# Designing a minibinder for a cyclic diguanosine monophosphate-binding protein

The surface this minibinder covers combines strands, loops and a helix, with hydrophobic side chains lying among charged ones. It belongs to a cyclic diguanosine monophosphate-binding protein from a Gammaproteobacteria bacterium.

Target sequence: MPDPANDRRRFHRIATDKPVTVSSNGEQHTGVVLDVSLRGMLFTANDGWLPAPGTAIEARIAIDGDVHGINMSGTVAHVEQDNIGLLCTSIDVDSATTLKRMVELNLGDHALLERDLIELVHD

Starting binder, 78 residues: SFYYYPANFPYDKNGRQFVRRGYEILSKLDESDENYQEFKEYIEEFEREAKENGKISADDLWPFLYYLDIYERVAARQ

Predicted complex (target, then binder):
Amino acid sequence: MPDPANDRRRFHRIATDKPVTVSSNGEQHTGVVLDVSLRGMLFTANDGWLPAPGTAIEARIAIDGDVHGINMSGTVAHVEQDNIGLLCTSIDVDSATTLKRMVELNLGDHALLERDLIELVHD
Amino acid sequence: SFYYYPANFPYDKNGRQFVRRGYEILSKLDESDENYQEFKEYIEEFEREAKENGKISADDLWPFLYYLDIYERVAARQ
């Protein structure tokens, strides 16, 4: 049935393998993101950390060797095997913008966005 | 794979910054430009709804981020 990739405007999620650092209760854990969207992320912790649902987390997803990053915070929604699901409840503006650009580039929307901008400005 | 949950950003704790960024970008646009009025009206409507709801849904935030990016690029050319 419908390919989720064909509804790009309603599914703002991308698969990635970016490094992430999470902080919870004064402890840091490094890990790997499996997918991310404005709603949150799915990740694994390198040290095997398995938090309880409801745990507060602050996360930074490293991009370009951590030159750029996505900072988001929220709570653990679920843990399945080694996969930890974070529900995002706070994200700063620059991080949200970076995330949107990553999603659009991954889905091929970057060229369409620039084309729309040109049409808005020059007509 | 990844779960689908509604995500909402409380206005006072998090959401206000998006509105403030909108006005920051607006201040860089030429006030006589038609893009100025269009963006200003969009920010004001976004702000009004966010205040009424006390929060911004991810579904409403996503298109707003699109317009922040567009108008920031417009401002950079002025």

All structures and outcomes here are model predictions, untested by experiment. Each design adds mutations to the current lead, the best binder so far, and is compared with it. Mutations are always in the binder; residues of its partner are marked "target".

## Design 1

Problem: What happens with F2→N/F9→Y, in the opening loop and first strand?

Solution: The pair is computed to be strongly unfavorable. F2 originally rests on target G40, M41 and L42, and F9 on target L38 and C88 through I91. Both replacements add polarity, and the mutant cannot be placed reliably. This design alone cannot separate their effects.

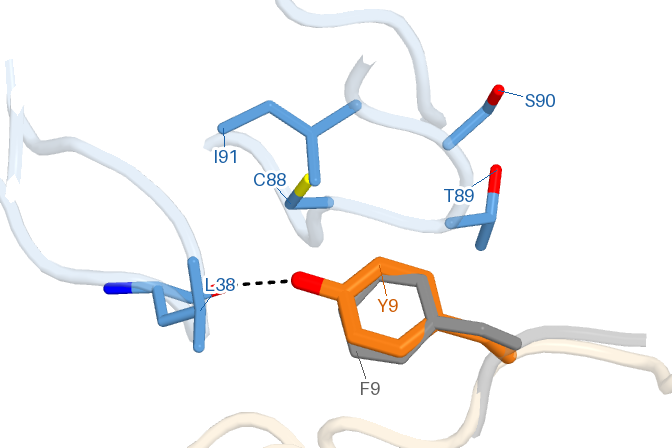
F9→Y beside target L38 and C88 through I91, with the old side chain gray, the new one orange and target residues blue. Each close-up shows one of several predicted models, with close polar atoms joined by dashes; only those that persist from model to model count as bonds in the text.

## Design 2

Problem: How does F9→Y fare alone?

Solution: Predicted affinity decreases sharply, and no dependable binding geometry emerges. Tyrosine adds only a hydroxyl, so the site around target L38 and I91 probably lacks room for it or cannot repay the cost of burying it. This mutation could by itself account for Design 1.

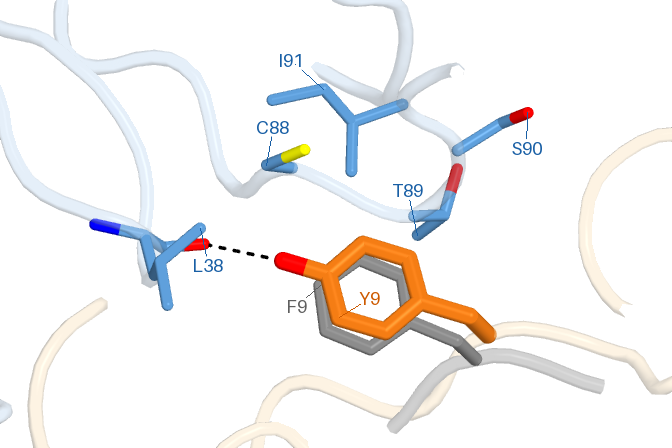
F9→Y with target L38, C88, T89, S90 and I91.

## Design 3

Problem: What does Y66→Q do in the third helix?

Solution: It comes out behind in the prediction. Y66 lies against target K100 and L113, whereas glutamine reaches only K100. Elsewhere, binder N14 loses its hydrogen bond to the target I91 backbone. A ring may cover the lysine's hydrocarbon stem better than a flexible amide does.

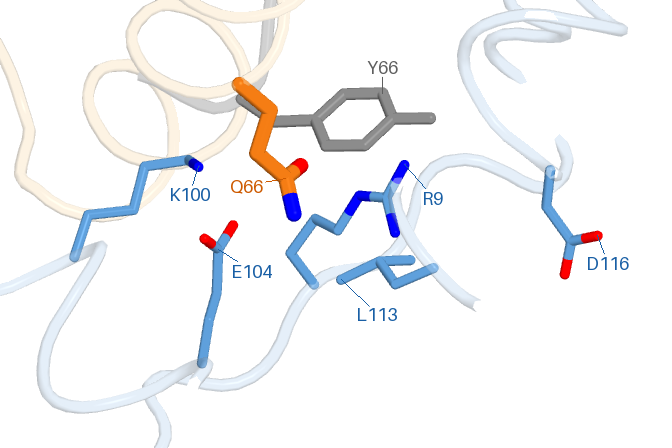
Y66→Q near target K100, E104 and L113.

## Design 4

Problem: What follows from R21→E/W62→F, in the first and third helices?

Solution: The design is far inferior by the score, and its placement is uncertain. R21 forms a salt bridge with target D94, which glutamate would be expected to repel. W62 contacts target H12, L38, K100 and V103, and phenylalanine offers them less surface. Either change could be responsible.

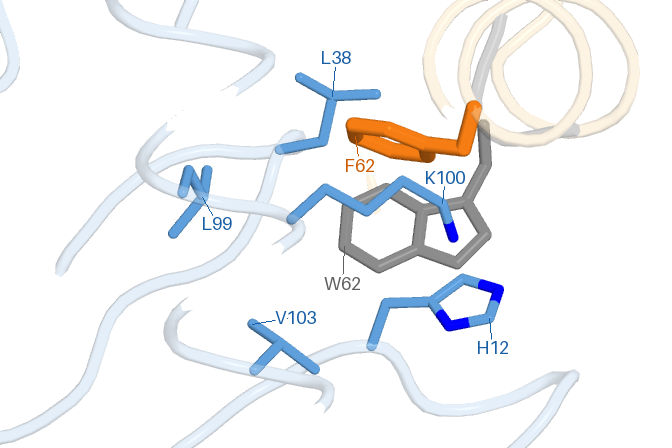
W62→F, laid onto the earlier pose, among target H12, L38, K100 and V103.

## Design 5

Problem: How does N14→V affect the first helix's grip?

Solution: Predicted affinity increases. Asparagine hydrogen-bonds to target S90 and the I91 backbone; valine simply sits against S90. Meanwhile, binder Y3 gains a backbone hydrogen bond to target R39. The lost bonds may have barely repaid the cost of stripping water from the amide. N14→V is carried into the current lead.

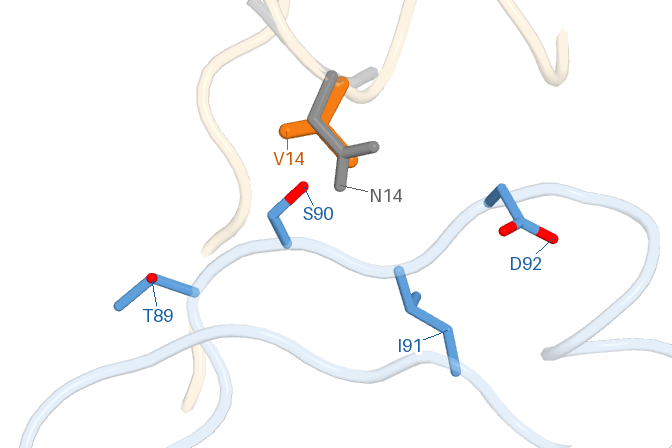
N14→V beside target T89, S90, I91 and D92.

## Design 6

Problem: What is the effect of F9→W/V14→E?

Solution: It is expected to hurt badly. F9 and V14 both touch target S90, and after mutation the model finds no convincing complex. Tryptophan may crowd the site, while glutamate brings a charge near target D92. Neither explanation is tested separately.

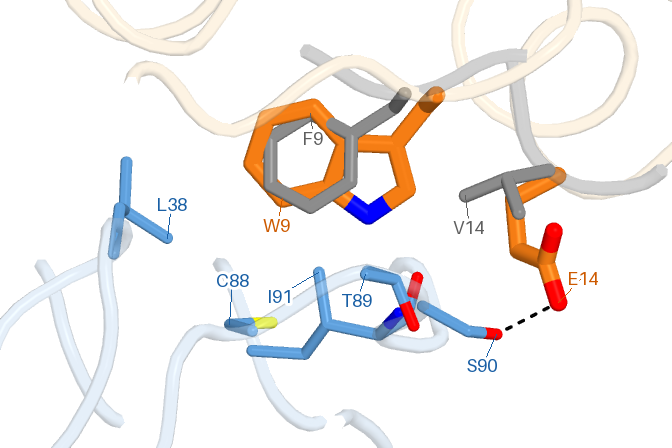
F9→W/V14→E with target L38 and C88 through I91.

## Design 7

Problem: How do the neighboring mutations Q17→Y/F18→Y perform?

Solution: They come out far behind in the prediction, with no trustworthy arrangement. Q17 hydrogen-bonds to the backbone of target I91 and V93, and F18 covers target V93 and A96. Losing the amide, or pushing a hydroxyl into that nonpolar patch, could each be costly.

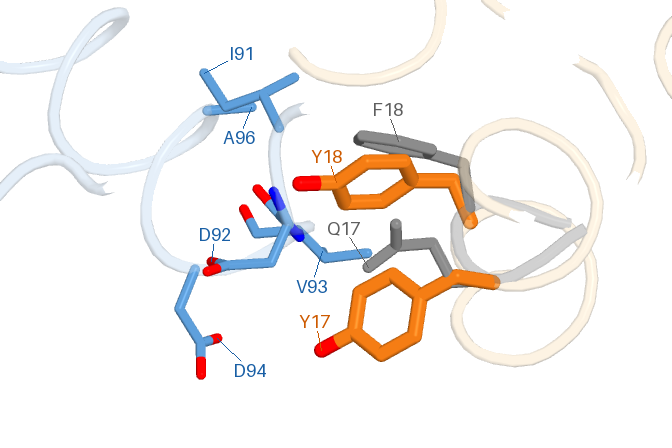
Q17→Y/F18→Y, laid onto the earlier pose, near target I91, D92, V93 and A96.

## Design 8

Problem: What happens when the third helix carries D69→F?

Solution: The mutation is computed to be highly unfavorable. D69 forms a salt bridge with target R101, though it also sits near the like-charged target E104. With phenylalanine, the docking becomes unreliable. The charge pair probably outweighs that repulsion, and the ring may also be too bulky.

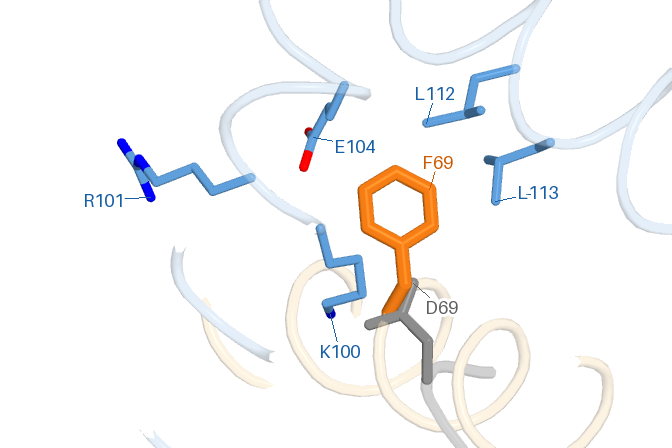
D69→F near target K100, R101 and E104.

## Design 9

Problem: What do S1→A/Y66→H do together?

Solution: Predicted affinity is essentially unchanged, and the current lead stays. S1 has no stable contact, and alanine only grazes target H78. Histidine, like tyrosine, leans on target K100. The binder shifts and loses the bond from its Y3 to target R39, yet the smaller ring appears tolerated.

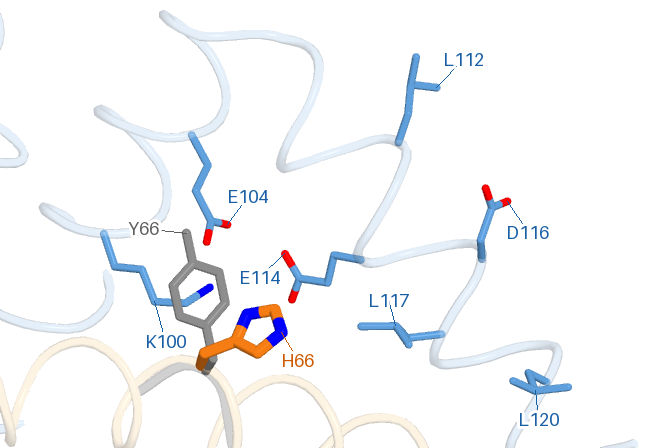
Y66→H with target K100, E104 and L117.

## Design 10

Problem: How does the binder respond to F2→H/L61→Q?

Solution: Predicted affinity decreases steeply. In the current lead, F2 touches target R39 and L86, and L61 meets target L38. Both become more polar, and the model cannot settle on a binding mode. Weaker hydrophobic packing is plausible at either site.

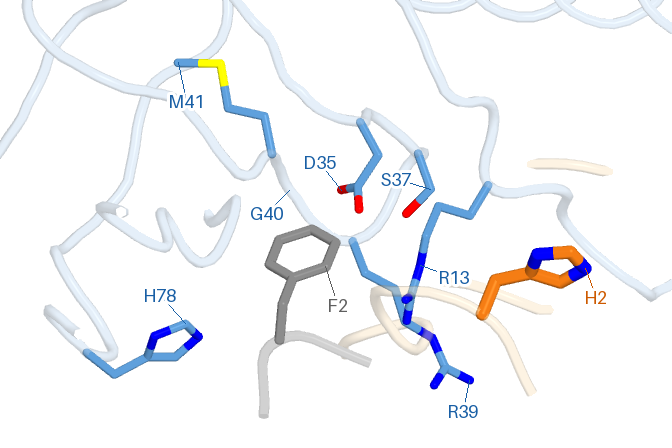
F2→H, laid onto the earlier pose, near target R39, G40 and M41.

## Design 11

Problem: What comes of W62→I/D69→V, both in the third helix?

Solution: By the score, this design is greatly inferior, with no well-defined complex. W62 spans target R10 through H12, L38, L99, K100 and V103, a breadth isoleucine is unlikely to match. Valine cannot keep D69's salt bridge with target R101. Given Design 8, that loss might suffice.

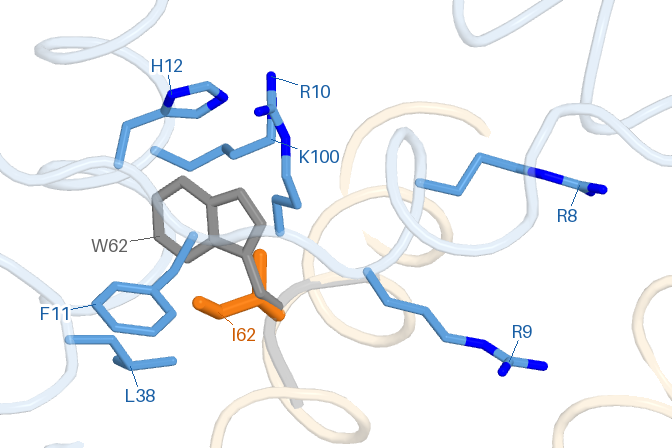
W62→I, laid onto the earlier pose, among target F11, H12, L38 and K100.

## Design 12

Problem: How does F2→L/Y66→H compare?

Solution: It comes out ahead in the prediction. Leucine gives up F2's packing on target R39 and L86 without finding a steady partner, while H66 keeps the contact with target K100. These contacts do not explain the gain. Design 9 hints that leucine contributes, but it is never tried alone. Both mutations join the current lead.

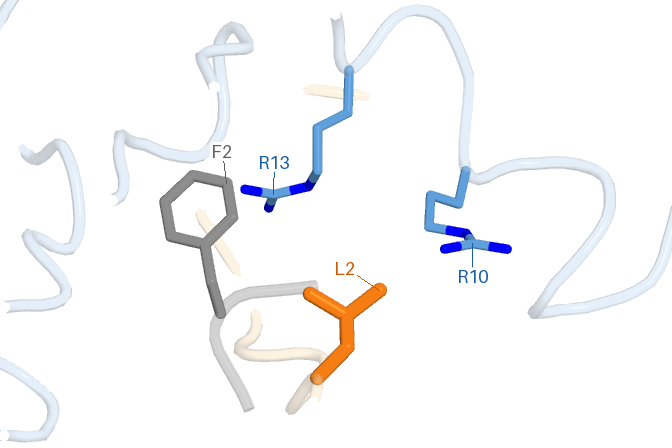
F2→L, with the old binder laid onto the new pose, near target R10 and R13.

## Design 13

Problem: What results from F9→Y/W62→F?

Solution: The combination is expected to hurt substantially. Y9 retains the packing on target C88 through I91 and adds a hydrogen bond to the target L38 backbone. F62 touches the same target residues as tryptophan: H12, L38, K100 and V103. The contacts leave the drop unexplained, but Design 2 makes tyrosine a suspect despite its new bond.

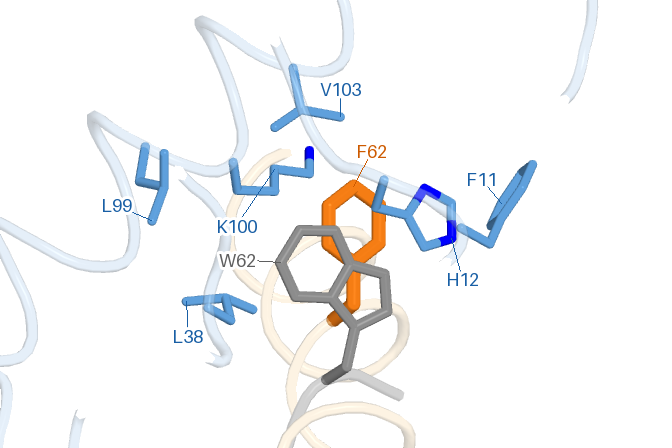
W62→F among target H12, L38, K100 and V103.

## Design 14

Problem: What is the effect of the loop mutations Y4→N/D33→S?

Solution: They are computed to be neutral and are not kept. Y4 only brushes target D7, and asparagine loses that touch; position 33 has no lasting contact either way. New interactions elsewhere, including a hydrogen bond from binder Y3 to target R13, bring no net benefit.

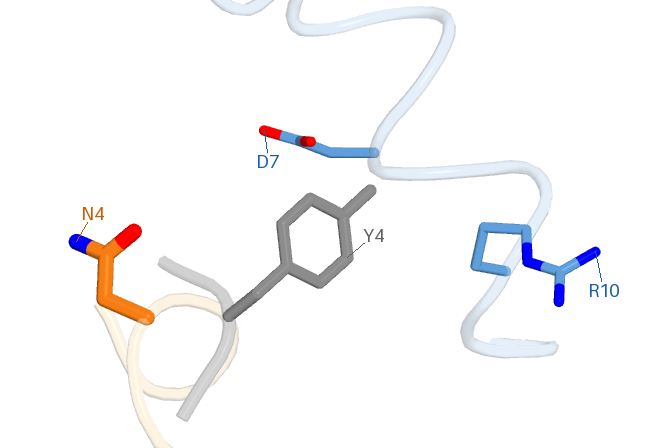
Y4→N near target D7 and R10.

## Design 15

Problem: What about Y4→N/E34→P, which puts proline in the second helix?

Solution: The design comes out level in the prediction, so the current lead stands. Neither new residue engages the target, and little is lost with Y4's glancing contact. Binder L2 gains target L87, while binder L65 leaves target K100, possibly an even trade.

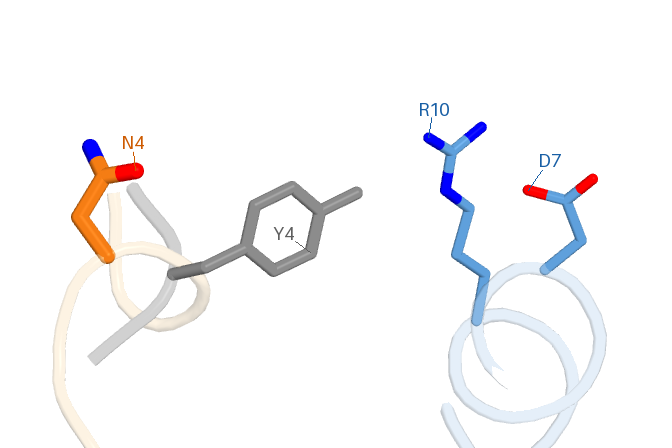
Y4→N alongside target D7 and R10.

## Design 16

Problem: How do Y42→K/P63→I, in the second and third helices, fare?

Solution: The pair is superior by the score and is carried forward. Neither position holds a steady target contact before or after. Binder F9 regains target L38, while binder Q17 loses its bond to the target I91 backbone. Removing a proline may steady the helix bearing W62, but this is an inference, and lysine could also contribute.

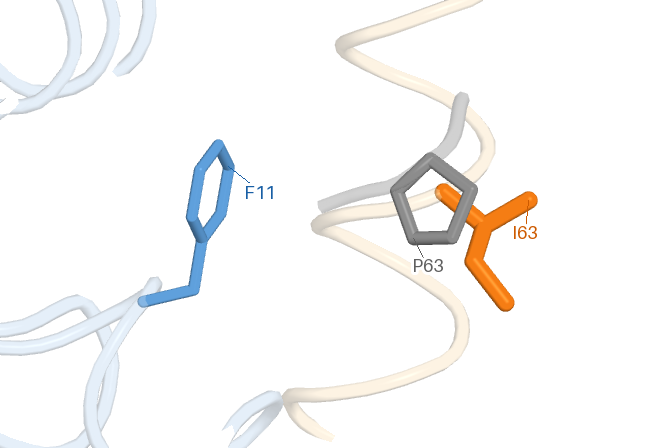
P63→I with target F11.

## Design 17

Problem: What does R16→K do in the first helix?

Solution: Predicted affinity holds about steady, and the mutation is dropped. Neither side chain makes a persistent target contact, and the positive charge is preserved, which probably explains the indifference.

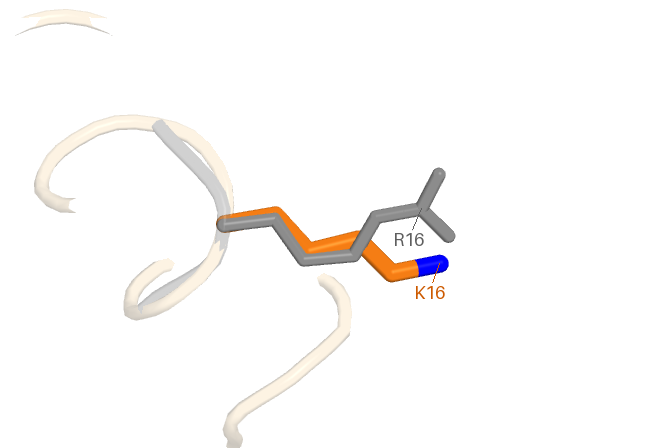
R16→K, with the old binder laid onto the new pose and no target residue close enough to draw.

## Design 18

Problem: What follows from Y4→N/E31→K, both in loops?

Solution: The pair is expected neither to help nor to hurt, and is not adopted. Both positions lack stable target contacts before and after, so even a charge reversal seems to matter little. Binder L2 slips off target G85 without evident cost.

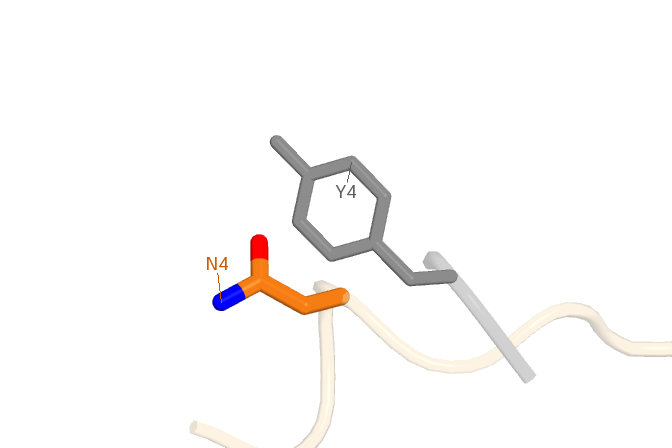
Y4→N, with no target residue close enough to draw.

## The final binder and what the target wants

The best overall is Design 16, carrying F2→L/N14→V/Y42→K/P63→I/Y66→H. It comes out far ahead of the starting binder in the prediction, with a confidently modelled interface.

Final sequence: SLYYYPANFPYDKVGRQFVRRGYEILSKLDESDENYQEFKEKIEEFEREAKENGKISADDLWIFLHYLDIYERVAARQ

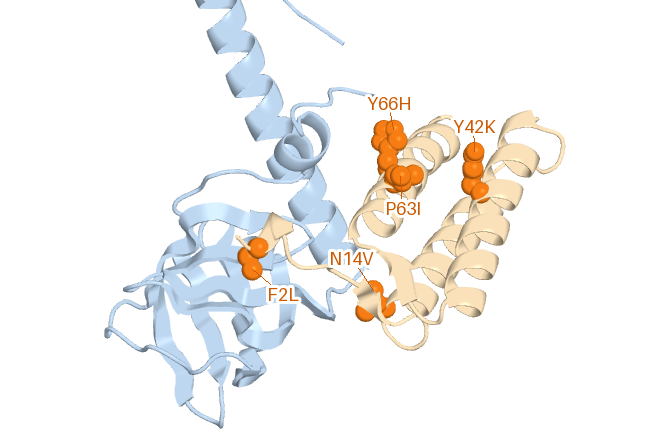
The final complex, with the target pale blue, the binder pale orange and side chains that differ from the start as orange spheres.

The predictions favor a hydrophobic center: F9 against target L38 and C88 through I91, F18 on target V93 and A96, L61 on target L38, and W62 between target H12, L38, K100 and V103. The evidence is firmest for F9, where one added hydroxyl is strongly unfavorable. The other three are changed only in pairs.

Around this center, the predictions favor valine over asparagine at 14, beside target S90, and a tyrosine or histidine ring at 66, against target K100. Leucine suits position 2, where it finally rests on target G40, M41, G85 and L86.

The favored polar anchors are D69, paired with target K100 and R101, and, less certainly, R21 with target D94 and Q17 with the target V93 backbone. Outside the interface, K42 and I63 are favored together, while the changes tried at 4, 16, 31, 33 and 34 make little difference.

The predictions argue against enlarging F9, adding polarity to the hydrophobic center, shrinking W62 or replacing the salt-bridging residues. An extra hydrogen bond does not guarantee higher predicted affinity on this surface.